Q: The starting design is an antibody Fv against a mechanosensitive ion channel from a Methanosarcinales archaeon.

The target, possibly one domain of the channel: MGAVALAVKDALGDAVAGISLLVDRHFNIGEEIETMKYKGEIIDVTLRKTRLKIDDGTIVVLPNGKIDSSGWVLHEKDTDTDT

The Fv: VH: QVQLPESGPRLVKPSETLSLTCSVSGESISDGFYFWTWIRQHPGKGLEWIGNIDASESTFYSPSLKTRLTISIDTSKNQFYLRLNSATAADTAVYYCARMDFDYDDRYGPYSAMDVWGQGTTVTVSS VL: DIVMTQSPLSLPVTPGEPASISCRSSQSVLFTPNNTDLDWYLQKPGQSPQLLIYLVSGRFSGVPDRFSGSGSGTYFTLKISRVEAEDVGVYYCMQDRERPYTFGQGTKVEIK

How does it sit?

A: Structures and binding effects here are all predicted from modelled interfaces, not measured. Binder residues are marked HC (heavy chain) or LC (light chain) and numbered sequentially along each; unmarked residues are the target's.

HC Phe33, HC Phe35, HC Phe60 and HC Phe102 cover a patch formed by Met36, Lys37, Tyr38, Leu62 and Pro63. Salt bridges join LC Asp37 and LC Asp96 to Lys37, LC Arg97 to Glu34, and HC Asp101 to Lys66.

Q: HC Tyr104, in CDR-H3, grazes Ser69 and Ser70. What does HC Tyr104Leu do?

A: Predicted affinity is higher, and this candidate becomes the current lead. Leucine makes no lasting contact, but HC Pro110 now meets Ser69 and LC Asn35 hydrogen-bonds to the Ser70 backbone. Removing the ring may let these loops settle closer.

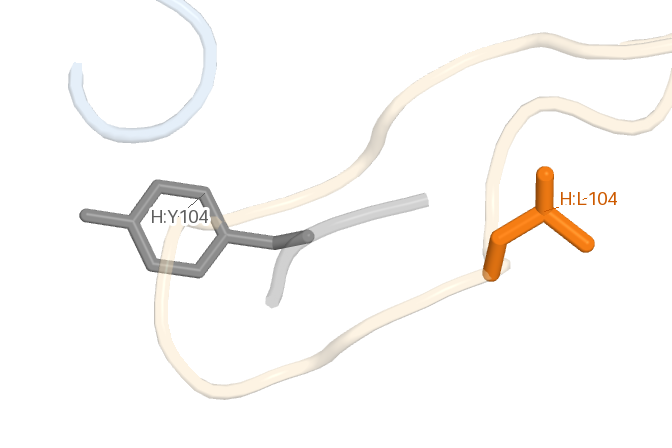
HC Tyr104Leu, with the old binder overlaid on the new pose, old side chain gray and new orange; target residues, otherwise blue, are too distant to appear. Here and below, any dashes link polar atoms that lie close in one sampled model; some don't hold up in repeat predictions, and the text doesn't count them.

Q: LC Arg99, in CDR-L3, hydrogen-bonds to the Lys37 backbone. What about LC Arg99Tyr?

A: The calculation disfavors it. Tyrosine only brushes Lys37, and its bulky ring may fit poorly here.

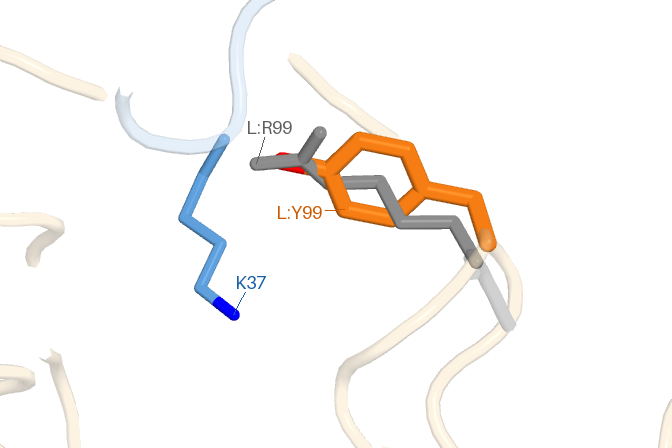
LC Arg99Tyr beside target Lys37.

Q: And LC Arg97His, at the CDR-L3 salt bridge to Glu34?

A: The modelled interface deteriorates. Histidine hardly reaches Glu34, and is probably too short and too seldom charged to replace arginine.

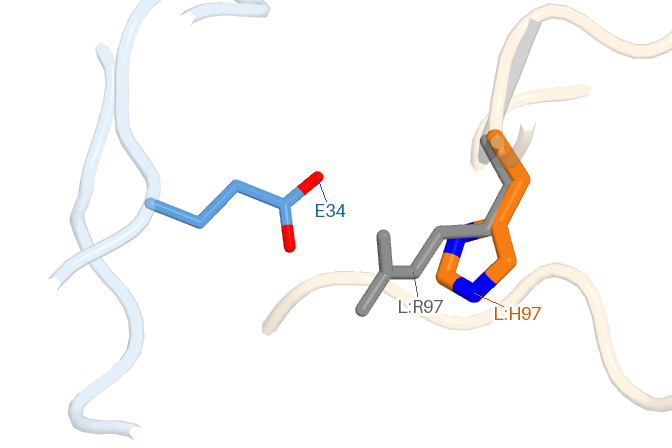
LC Arg97His with target Glu34.

Q: HC Ser58, in CDR-H2, skims Ile54, Asp56, Thr58 and Val60. How does HC Ser58Tyr fare?

A: Predicted affinity is about the same, so serine stays. Tyrosine lies against Tyr38, Ile54 and Asp56 and hydrogen-bonds to Asp55, yet the added contacts bring no clear gain.

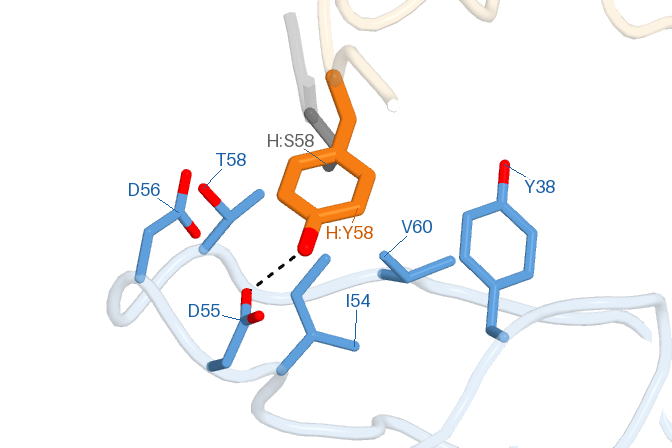
HC Ser58Tyr among target Tyr38, Ile54, Asp55 and Asp56.

Q: Nearby, HC Asp54 rests against Tyr38 and hydrogen-bonds to it. What happens with HC Asp54Tyr?

A: By the model, it is far less likely to bind. No reliable pose emerges, perhaps because the site lacks room for a ring.

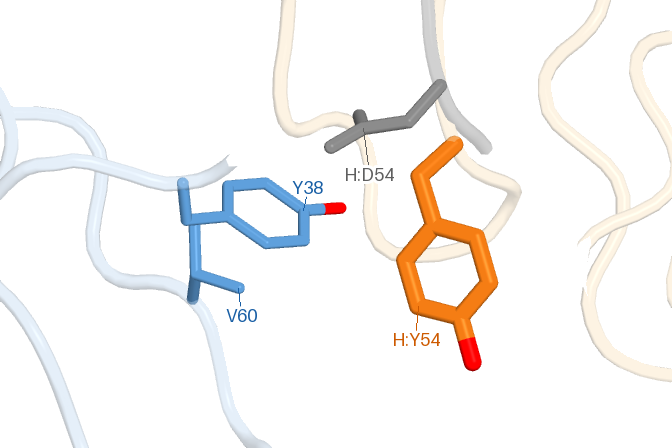
HC Asp54Tyr with target Tyr38 and Val60.

Q: LC Asn35, in CDR-L1, hydrogen-bonds to the Ser70 backbone. Does LC Asn35Gln change anything?

A: The calculation sees little difference, and the mutation is not kept. Glutamine loses the bond and lightly touches Lys37 and Ser70, suggesting that the bond contributes little.

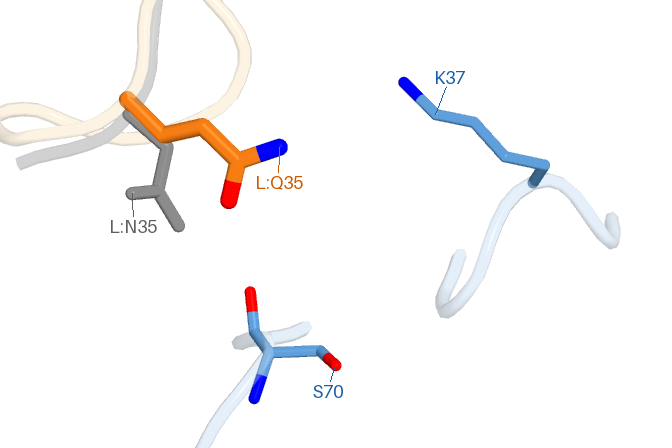
LC Asn35Gln near target Lys37 and Ser70.

Q: In the same loop, LC Phe31 lies against Glu34, Gly71, Trp72 and Val73. What about LC Phe31His?

A: Predicted affinity is much lower, and the model cannot place the binder with confidence. A smaller, more polar ring probably covers this patch poorly.

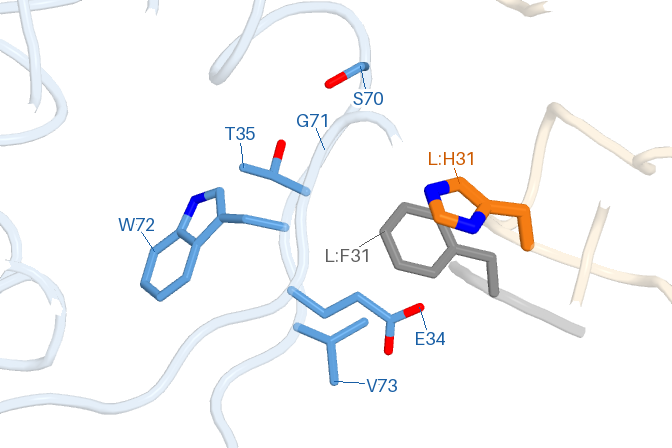
LC Phe31His with target Glu34, Gly71, Trp72 and Val73.

Q: Back at the hydrogen bond to Tyr38, how does HC Asp54Val do?

A: It is about as likely to bind, by the model, and aspartate stays. Valine scarcely contacts Tyr38, while HC Ser58 gains a hydrogen bond to Asp56. Given the tyrosine result, size seems to matter more than charge here.

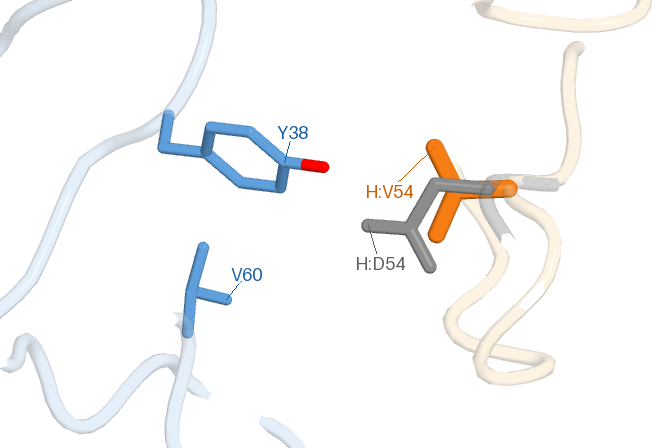
HC Asp54Val with target Tyr38 and Val60.

Q: HC Phe102, in CDR-H3, sits on Met36 and Lys37. What does HC Phe102Leu do?

A: The modelled interface improves, and the mutation joins HC Tyr104Leu in the current lead. Leucine nestles against Lys37 and Tyr38, and HC Asp103 gains contact with Lys66. A smaller hydrophobic side chain may seat the loop better.

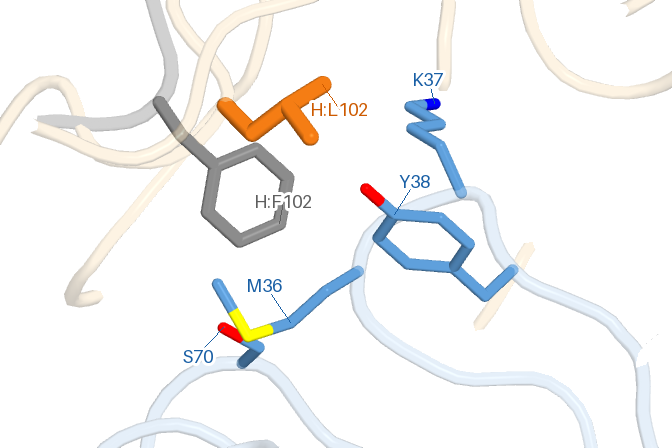
HC Phe102Leu among target Met36, Lys37, Tyr38 and Ser70.

Q: HC Glu57, in CDR-H2, only just reaches Asp56 and Thr58. And HC Glu57Met?

A: Predicted affinity hardly moves, so glutamate remains. Methionine makes the same faint contacts, which suggests a peripheral position.

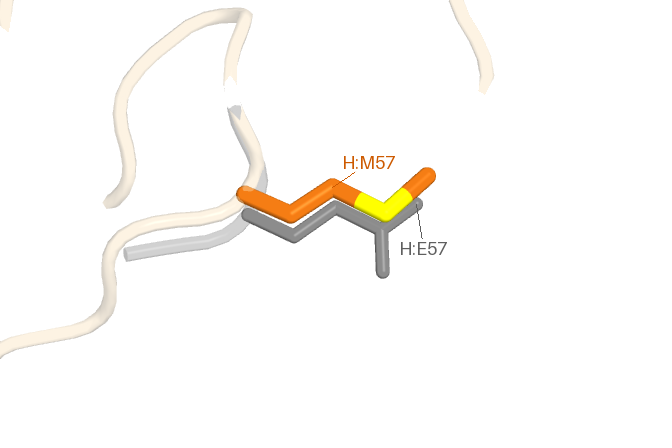
HC Glu57Met, with no target residue near enough to draw.

Q: What if LC Arg99His replaces the arginine bonded to the Lys37 backbone?

A: The calculation has no clear preference, and the current lead stands. Like tyrosine, histidine loses the bond and merely grazes Lys37. Tyrosine's penalty therefore probably comes from something else, such as its bulk.

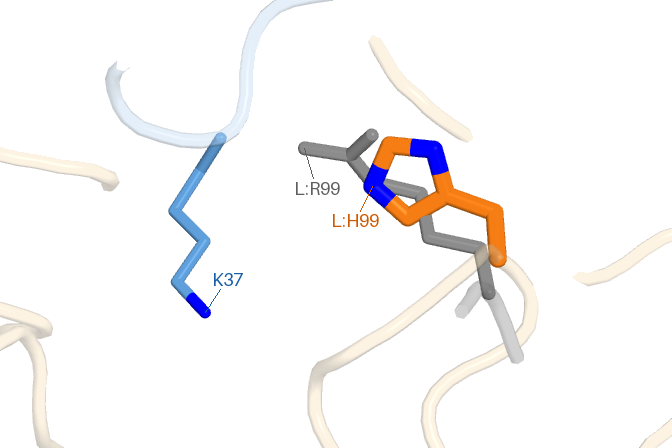
LC Arg99His beside target Lys37.

Q: HC Phe60, in CDR-H2, leans on Tyr38 and Ile54. How does HC Phe60Arg fare?

A: It is favored by the calculation and enters the current lead. Arginine touches both residues only lightly, while HC Ser58 gains a hydrogen bond to Asp56. Positive charge may suit that acidic neighborhood, but the contacts alone do not explain the gain: the same bond appears with HC Asp54Val.

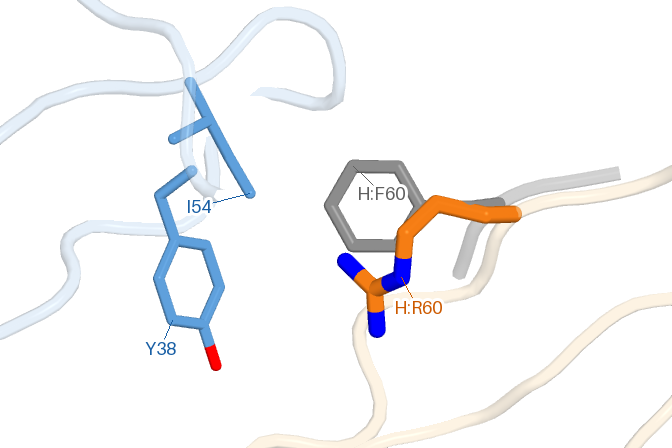
HC Phe60Arg with target Tyr38 and Ile54.

Q: LC Asp96, in CDR-L3, meets Lys37 through a salt bridge and a backbone hydrogen bond. What about LC Asp96Gly?

A: The calculation strongly disfavors it and finds no dependable pose. Glycine removes a charge partner for Lys37 and may also loosen the loop.

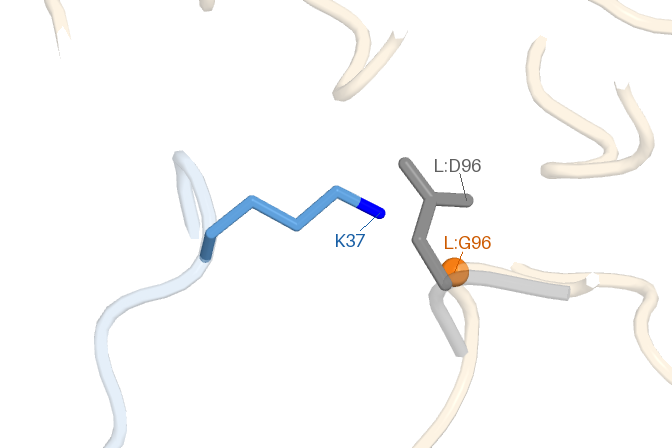
LC Asp96Gly beside target Lys37.

Q: HC Leu102 now rests on Lys37. What does HC Leu102Gln do?

A: Predicted affinity is far lower. Glutamine contacts Met36 and Lys37 and even hydrogen-bonds to the Met36 backbone, but burying its polar amide may cost more than that bond returns.

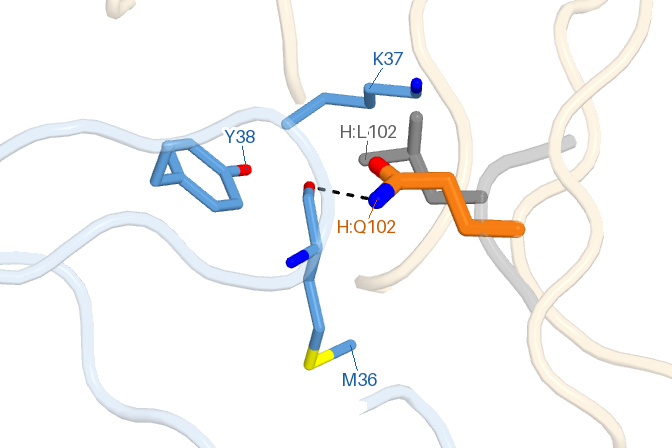
HC Leu102Gln with target Met36, Lys37 and Tyr38.

Q: HC Pro110, in CDR-H3, lies along Ser69 and Ser70. And HC Pro110Tyr?

A: This candidate is less likely to bind, by the model. Tyrosine keeps only the Ser69 contact, and the loop may miss proline's rigidity.

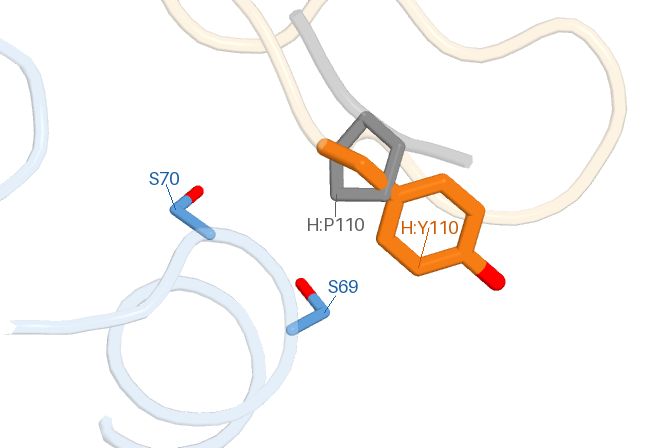
HC Pro110Tyr near target Ser69 and Ser70.

Q: HC Leu102Phe swaps the leucine on Lys37 for the original residue. What follows?

A: The modelled interface deteriorates sharply. Phenylalanine again covers Met36 and Lys37, but HC Asp103 loses its packing against Lys66. This supports the idea that leucine helps position its neighbor.

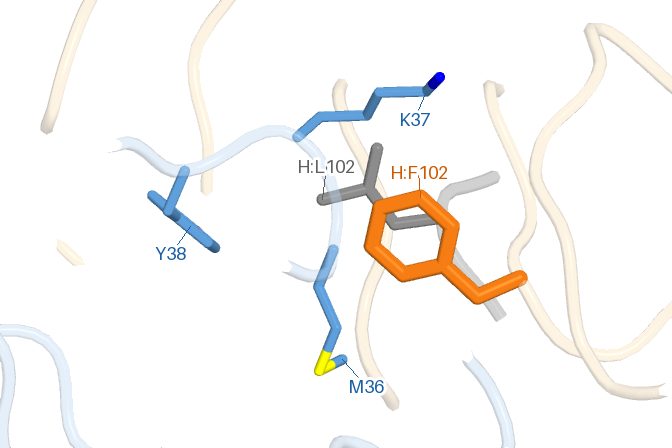
HC Leu102Phe with target Met36, Lys37 and Tyr38.

Q: How about LC Asn35Thr, at the hydrogen bond to the Ser70 backbone?

A: Predicted affinity is essentially unchanged, and asparagine stays. Threonine has no persistent target contact, again suggesting that the bond is dispensable.

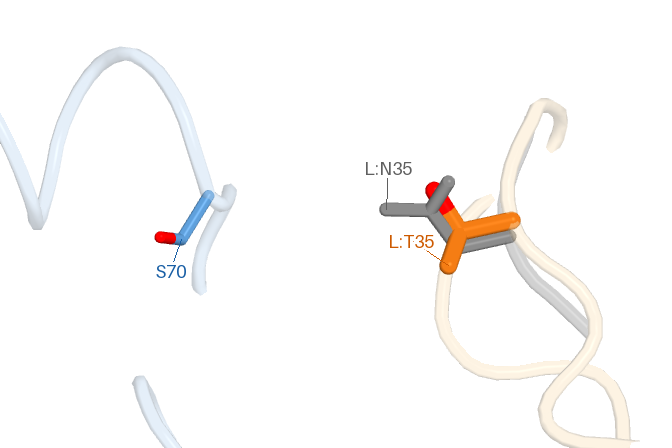
LC Asn35Thr near target Ser70.

Q: And LC Phe31Leu, where the ring spans Glu34, Gly71, Trp72 and Val73?

A: It is disfavored by the calculation, though less severely than histidine. Leucine retains only Val73, so both hydrophobicity and the ring's breadth appear to count.

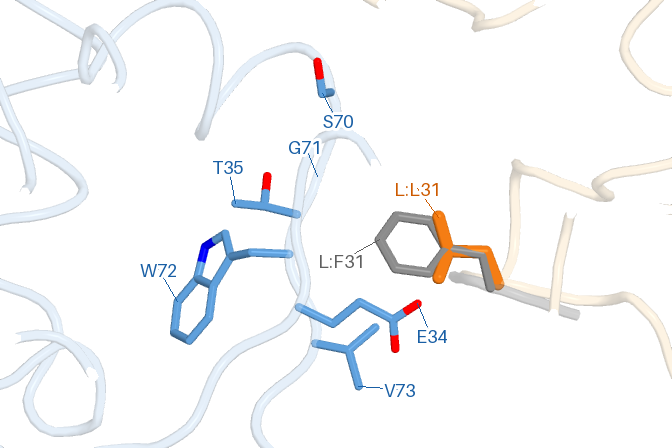
LC Phe31Leu with target Glu34, Gly71, Trp72 and Val73.

Q: Which design comes out best overall?

A: The one carrying HC Phe60Arg/Phe102Leu/Tyr104Leu. Its predicted affinity is far higher than the starting design's, with moderate confidence in the modelled interface.

Its sequence: VH: QVQLPESGPRLVKPSETLSLTCSVSGESISDGFYFWTWIRQHPGKGLEWIGNIDASESTRYSPSLKTRLTISIDTSKNQFYLRLNSATAADTAVYYCARMDLDLDDRYGPYSAMDVWGQGTTVTVSS VL: DIVMTQSPLSLPVTPGEPASISCRSSQSVLFTPNNTDLDWYLQKPGQSPQLLIYLVSGRFSGVPDRFSGSGSGTYFTLKISRVEAEDVGVYYCMQDRERPYTFGQGTKVEIK

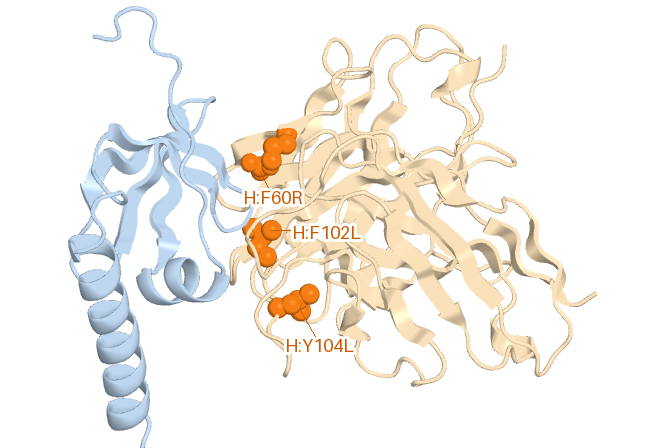
The whole final complex, target pale blue and binder pale orange, with side chains that differ from the start as orange spheres.

Q: What does this target want from a binder?

A: The predictions favor surrounding Lys37 with acidic LC Asp37 and LC Asp96 and a compact hydrophobe, HC Leu102. They also favor positive LC Arg97 opposite Glu34, the broad nonpolar ring of LC Phe31 across Gly71 to Val73, and HC Pro110 beside Ser69 and Ser70. HC Phe33 and HC Phe35 supply aromatic packing around Met36 and Tyr38, and HC Asp103 forms a salt bridge with Lys66, although no mutation tests these three or LC Asp37.

At HC positions 60 and 104, arginine and leucine respectively are preferred to the original aromatics, despite making less direct contact. The predictions argue against tyrosine at HC 54, HC 110 or LC 99, glutamine or phenylalanine at HC 102, shrinking LC Phe31, and giving up the salt bridges to Lys37 and Glu34.